Nanobody variants against small ribosomal subunit protein bS6

Target sequence: MKRYETIVILDPDLSKEAESPFFERVNDLIPQYDGFLVETDDWGTRKLAYDIKKKNRGHYVRFDFCGDGALVQEMERFFRIDDRIMKFMTVLLDAEADLDTIKAELAAEKDQAAAEEAESTEASTETSDSSTDEKSEEE

Starting nanobody sequence: QLQLVESGGGLVQAGGSMRLSCAASRNFFSYIVGWHRQAPGKQRELVAKIDLEQTEYADSVKGRFTISRDNTKNTVYLQMNSLKVEDTAVYYCAAKRPGRSRYYWGQGTQVTVSS

Predicted structure:
Amino acid sequence: MKRYETIVILDPDLSKEAESPFFERVNDLIPQYDGFLVETDDWGTRKLAYDIKKKNRGHYVRFDFCGDGALVQEMERFFRIDDRIMKFMTVLLDAEADLDTIKAELAAEKDQAAAEEAESTEASTETSDSSTDEKSEEE
Amino acid sequence: QLQLVESGGGLVQAGGSMRLSCAASRNFFSYIVGWHRQAPGKQRELVAKIDLEQTEYADSVKGRFTISRDNTKNTVYLQMNSLKVEDTAVYYCAAKRPGRSRYYWGQGTQVTVSS
């Protein structure tokens, strides 16, 4: 099973109601093709590096999912014809993905995110020198 | 687990150029990737950042440094031109996913600019 990420840039001027059918379709397609949605990241409206369809902003969404080439082909066919989409980009993350490993990584990421939030609310700071990612806890 | 490895550091004369590389263990196109530096006795500072197609630079390096990305090689570069002695530091590559607080850091590469 392969793991992909797709970044979609939606028309930033759509209402939540106008966007909803797009998300529903993606969420339906993935399990329909025996795929697994790992994560949906809504990055919100962001400024574009260059104008697309005379707009300087876009609504960015990241889909992290597992599936086969048939799933990707159908998702991209849908993206090409949907008027709500300004641009999309799909990248292969892993050619041989293991769902149990992915689920363990998701659990670990949740635990690490919770720990980092707890650390950022604490006032204790140890000294100057550190080369570990534990030192990224500055707020 | 995303792992980052910096390379390309070393000794260079003032006015010279150098390119740093940050190689990732997997594709990190959707990550926000930054170059940070820490001079002796100073706090670590962001030098340049790339977020998909958008770039940002610290005022002190604007016009001299360029961050870029090659997704086919899972590598982010920092091209440093017109180097000054005050650019001497350990340079770190860092990456994070948007909306997450966790950072992944490399080990760092020393850049020394001599007059």

The target is small ribosomal subunit protein bS6 from Desulfobacterales, and the site lies mainly on its β-strands. There, I7, W43, Y60, M89, V91 and L93 offer nonpolar surface, alongside acidic E5, E39 and D41 and basic R46, R62 and K87. The starting nanobody meets this face with N27, F29 and S30 in CDR1, residues 51 to 54 in CDR2, and R97, P98 and R100 in CDR3. Numbering runs sequentially along each chain and follows no antibody scheme.

Every structure and binding outcome here is a prediction, with no experimental measurement behind it. Each trial mutates the nanobody and is compared with the reference, the best design up to that point.

1. What happens with D51->Y + R102->N? The binder's D51 forms a salt bridge with target R46, while R102 only grazes target Q112, E116 and D133. Predicted affinity is far lower, and the starting design remains the reference. The model cannot place this variant with confidence, so there are no new contacts to read. A bulky tyrosine may fit poorly at position 51, but the two mutations come together and neither can be blamed alone.

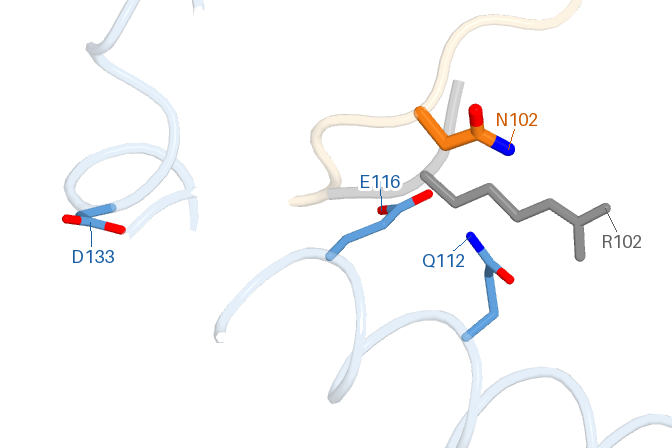
Close-up of R102->N with target Q112, E116 and D133, showing the old side chain in gray, the new one in orange and target residues in blue. Throughout, dashed lines are the polar contacts of just the one model drawn; the text counts only contacts that most of the models share.

2. The binder's P98, in CDR3, rests against target W43, so what does P98->I do? The variant is more likely to bind, by the model, and becomes the reference. I98 also lies against W43, and the nanobody shifts on the target. A branched hydrocarbon may cover the indole ring better, or removing proline's constraint on the backbone may let the loop settle more comfortably.

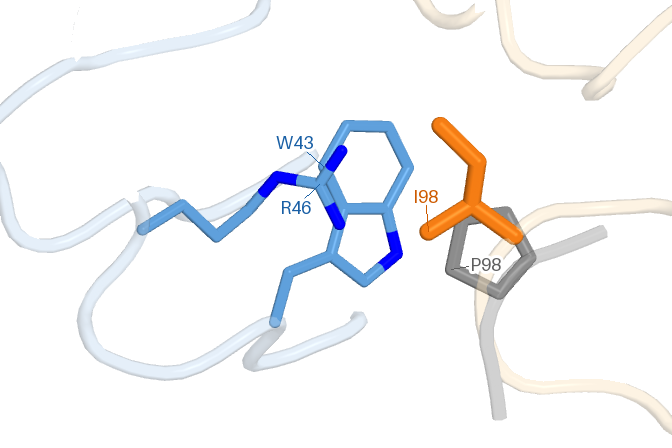
Close-up of P98->I with target W43 and R46.

3. What comes of G99->T, where the binder's glycine has no lasting contact with the target? Predicted affinity is about the same, and the reference keeps its glycine. T99 hydrogen-bonds to target D41 and lies against D41 and W43. These added contacts bring no clear benefit here, perhaps because lost flexibility or the cost of stripping water from polar groups offsets them.

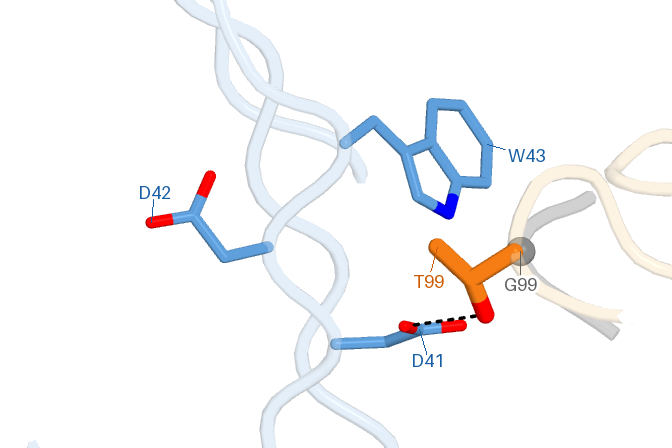
Close-up of G99->T with target D41, D42 and W43.

4. In CDR1, the binder's S30 hydrogen-bonds to target E5 and sits against W43. How does S30->P fare? By the model, it is far less likely to bind, and the mutation is dropped. No reliable bound arrangement emerges. Proline has neither a hydroxyl nor a backbone NH to donate a hydrogen bond, and it restricts the backbone, so it probably loses the link to E5 and may distort the loop.

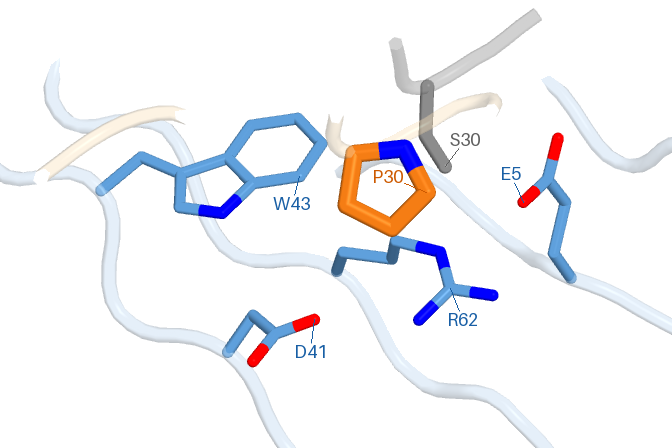
Close-up of S30->P with target E5, D41, W43 and R62.

5. And S30->R, which replaces the same serine beside target E5 and W43 with a positive side chain? Predicted affinity falls steeply, so S30 stays. Again the model finds no convincing placement. Arginine could in principle pair with E5, but it is much longer than serine, and the target's own R62 is nearby. Together, the two substitutions suggest a tight spot suited to a small hydrogen-bonding residue.

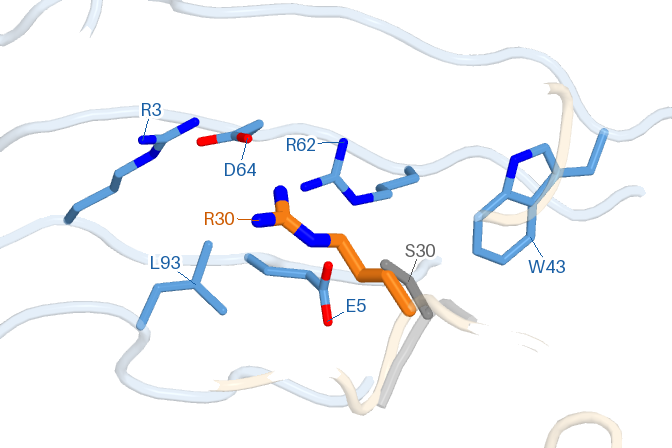
Close-up of S30->R, with the variant laid onto the earlier design's pose, among target R3, E5, W43, R62, D64 and L93.

6. The binder's L52, in CDR2, nestles against target W43 and Y60. What follows from L52->F? The model rates this variant much less likely to bind, and leucine is retained. The complex is too uncertain to show where the new ring goes. Aromatic neighbors do not guarantee room for another aromatic, and the likely difficulty is that phenylalanine is larger and flatter than the space leucine fills.

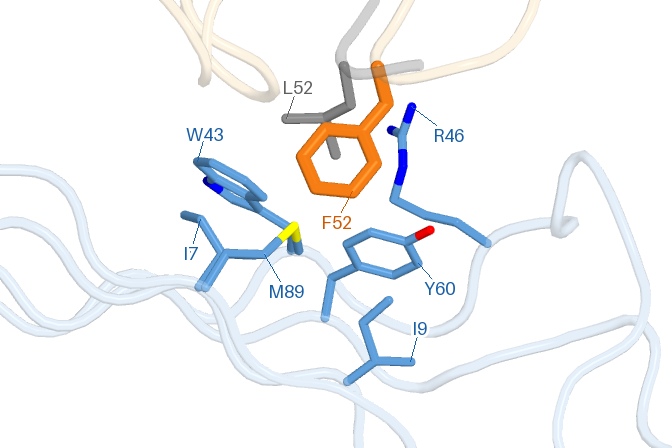
Close-up of L52->F with target I7, I9, W43, R46, Y60 and M89.

7. What about F29->V + S101->Y? The binder's F29 lies on target I7 and V91, and its S101 hydrogen-bonds to target E116. The pair has lower predicted affinity and is not carried forward. V29 only skims target E5, I7, M89 and V91, while Y101 leans on E116 and E117, and the binder's N27 gains contact with V91. Valine may be too short to cover the nonpolar patch, although this trial cannot separate that from the change at 101.

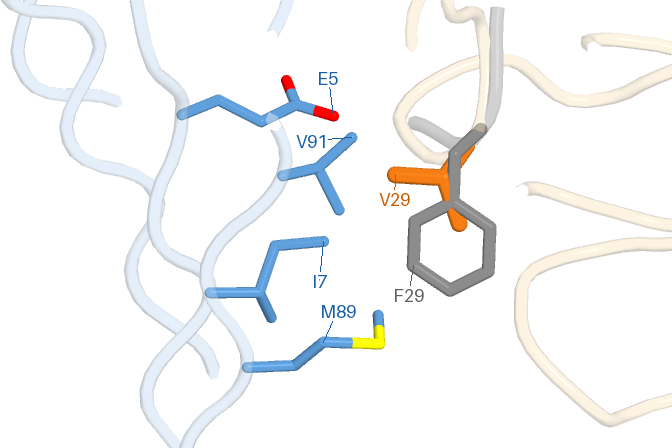
Close-up of F29->V with target E5, I7, M89 and V91.

8. With the binder's I98 resting on target W43, how does I98->F compare? It is less likely to bind, by the model, so the reference keeps isoleucine. F98 still meets W43, and the binder's S30 gains a hydrogen bond to target R62, but its R97 loses a salt bridge to target E109. One reading is that accommodating the larger ring disturbs the neighboring arginine.

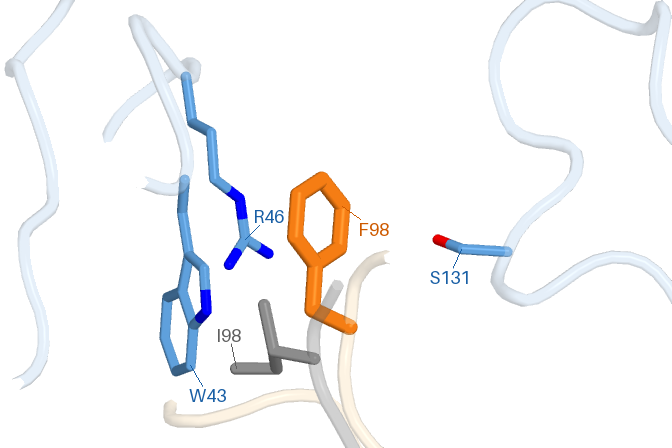
Close-up of I98->F with target W43, R46 and S131.

9. Where does D51->L + S101->E lead, given that the binder's D51 pairs with target R46 and its S101 hydrogen-bonds to target E116? Predicted affinity is higher, and both mutations enter the reference. L51 now lies against target W43 and the nanobody shifts: its S30 hydrogen-bonds to R62, its L52 reaches I7, and its E53 hydrogen-bonds to Y50. E101 sits near the like-charged E116, which should be unfavorable. Better nonpolar packing around W43 is a plausible explanation, but neither mutation is tested alone. The salt bridge to R46 is evidently dispensable in this combination.

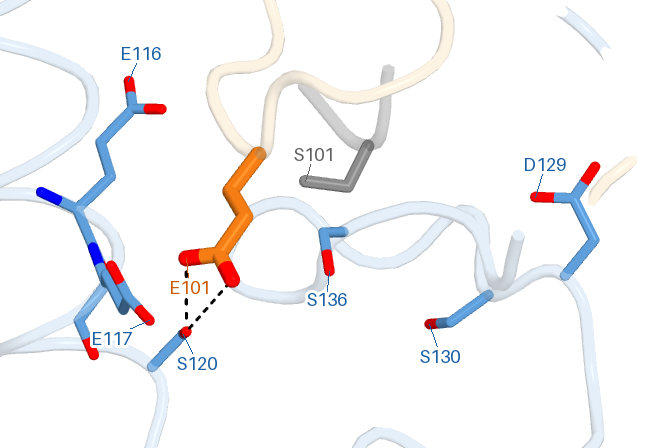
Close-up of S101->E with target E116, E117, S120, D129, S130 and S136.

10. The binder's I32, in CDR1, makes no consistent contact with the target. What is the effect of I32->K? The likelihood of binding is essentially unchanged, by the model, and the reference stands. K32 brushes E137 and E139 at the target's C-terminal end, the nanobody moves, and its E101 is no longer close to target E116. Such glancing encounters with an acidic tail are probably too fleeting to add much.

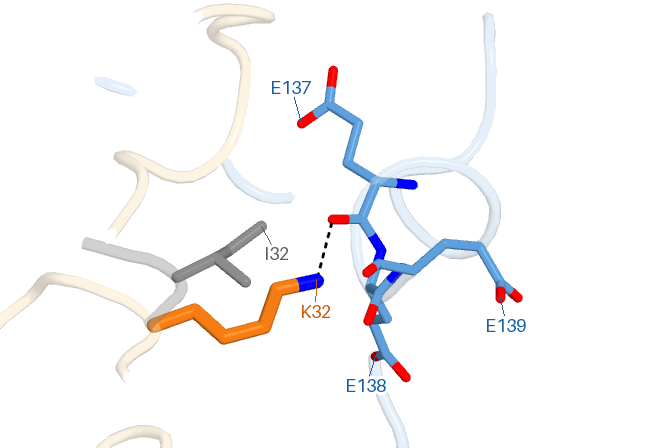
Close-up of I32->K with target E137, E138 and E139.

11. What does F29->V do by itself, now that the binder's F29 lies against target E5, M89 and V91? Predicted affinity is much lower, and F29 stays. The model no longer settles on a trustworthy complex. This time the loss belongs to a single mutation, and it agrees with valine's faint contacts in trial 7. The patch seems to need the reach and broad surface of the phenyl ring.

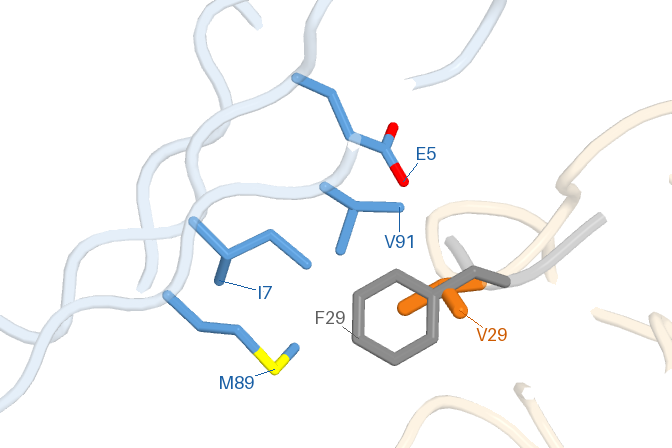
Close-up of F29->V with target E5, I7, M89 and V91.

12. How does the design respond to Y103->D, at a CDR3 position with no regular partner on the target? Predicted affinity stays about level, and the mutation is not kept. D103 finds no regular partner either. The nanobody shifts, its R100 gains a salt bridge to target D41, and its E101 moves away from target E116. These changes look helpful, so the contacts alone do not explain the flat result.

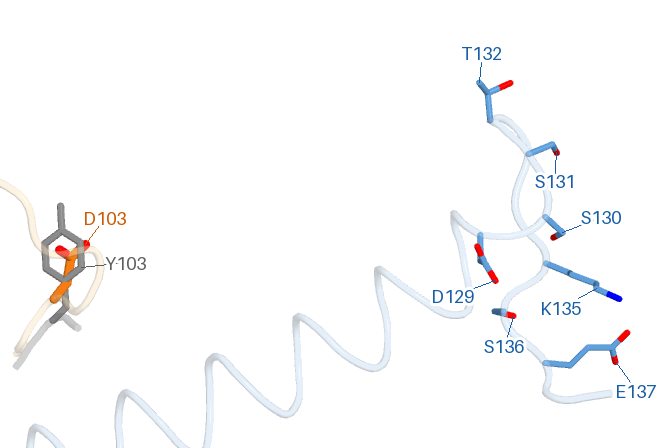
Close-up of Y103->D with target D129, S130, S131, T132, K135, S136 and E137.

13. The binder's G99 still has no stable contact with the target. What does G99->T do in the present reference? The variant is more likely to bind, by the model, and takes over as the reference. T99 presses against target D41 and hydrogen-bonds to it. Elsewhere, the binder's E53 loses its hydrogen bond to target Y50, and its E101 leaves the vicinity of target E116. The same mutation makes no clear difference in trial 3, so its value depends on context. The shift that accompanies L51 and E101 may let threonine reach D41 at less cost, and relief of charge repulsion may also contribute.

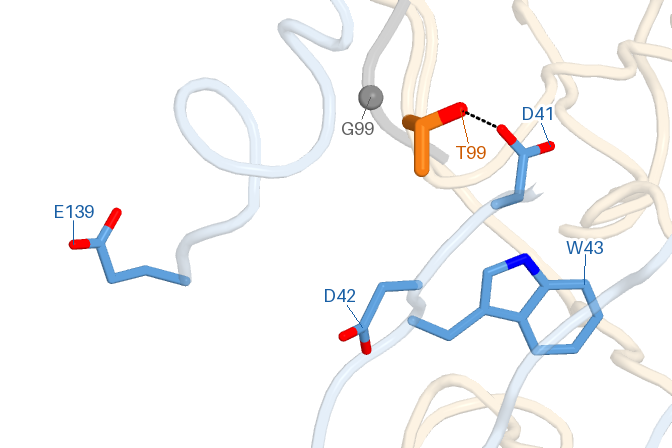
Close-up of G99->T with target D41, D42, W43 and E139.

14. What results from E53->W + I98->A, when the binder's E53 forms a salt bridge with target K87 and its I98 rests on target W43? Binding is far less likely, by the model, and neither mutation is kept. W53 lies along target K87 and M89, while A98 and now T99 touch W43. The nanobody shifts, and its R97 loses its salt bridges to target E39, D41 and E109. The new packing probably cannot repay the lost charge pairs, though the share due to each mutation is unknown.

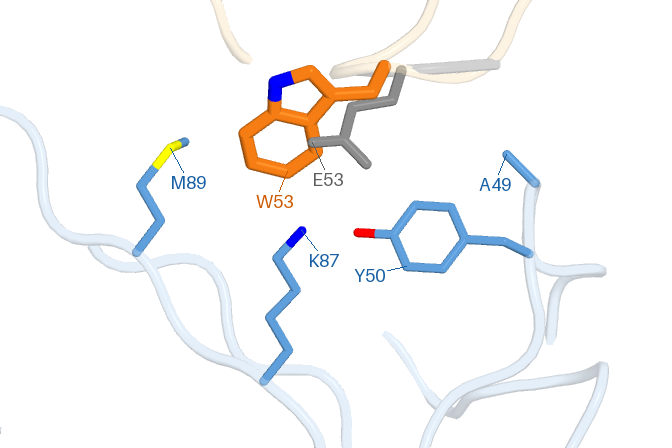
Close-up of E53->W with target A49, Y50, K87 and M89.

15. The binder's R97 forms salt bridges with target E39, D41 and E109, but also sits near the positive R62. Which way does R97->L go? Predicted affinity drops sharply, and the reference keeps arginine. L97 makes only faint contact with D41. Leucine is shorter and uncharged, so the result suggests that attraction to the acidic cluster far outweighs any repulsion from R62.

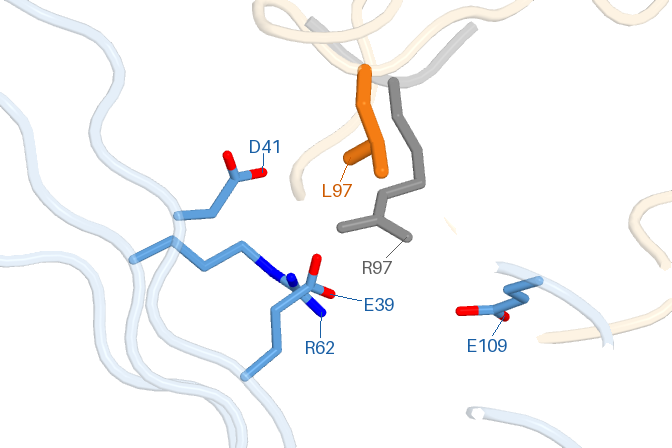
Close-up of R97->L with target E39, D41, R62 and E109.

The best design overall comes from trial 13 and carries D51->L + P98->I + G99->T + S101->E. Its predicted affinity is far higher than that of the starting nanobody, and its interface is modelled with confidence.

Final sequence: QLQLVESGGGLVQAGGSMRLSCAASRNFFSYIVGWHRQAPGKQRELVAKILLEQTEYADSVKGRFTISRDNTKNTVYLQMNSLKVEDTAVYYCAAKRITRERYYWGQGTQVTVSS

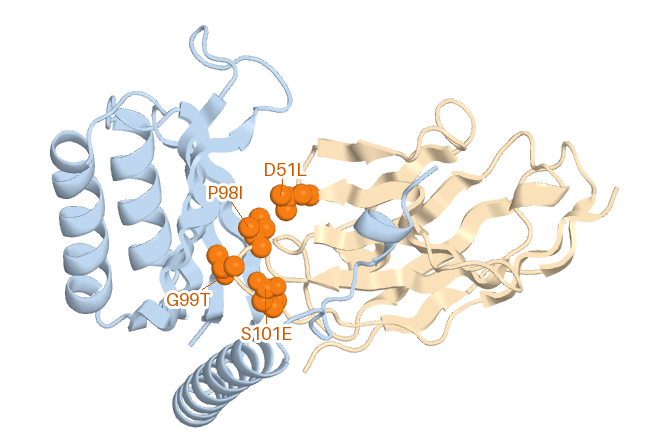
The whole final complex, with the target in pale blue, the binder in pale orange and the side chains that differ from the start as orange spheres.

What, then, does this target want from a binder? The predictions favor medium-sized aliphatic side chains around target W43, supplied by the binder's L51, L52 and I98, with L52 also reaching target I7 and Y60. In CDR1 they favor a large aromatic at 29, over target V91, and a small hydroxyl-bearing residue at 30, hydrogen-bonded to target E5 and R62.

Around this core, the predictions favor complementary polar groups, above all the binder's R97 against target E39, D41 and E109. In the final setting, threonine at 99 helps too, with a hydrogen bond to D41. The binder's R100 joins the same acidic cluster and its E53 pairs with target K87, although neither contribution is isolated, and neither is that of E101.

The changes to avoid, by the model, are shrinking F29 to valine, putting proline or arginine at 30, placing phenylalanine at 52 or 98, and trading R97 for a nonpolar residue. The pairs D51->Y + R102->N and E53->W + I98->A are also strongly disfavored, while the charges tried at the peripheral positions 32 and 103 leave predicted affinity about where it is.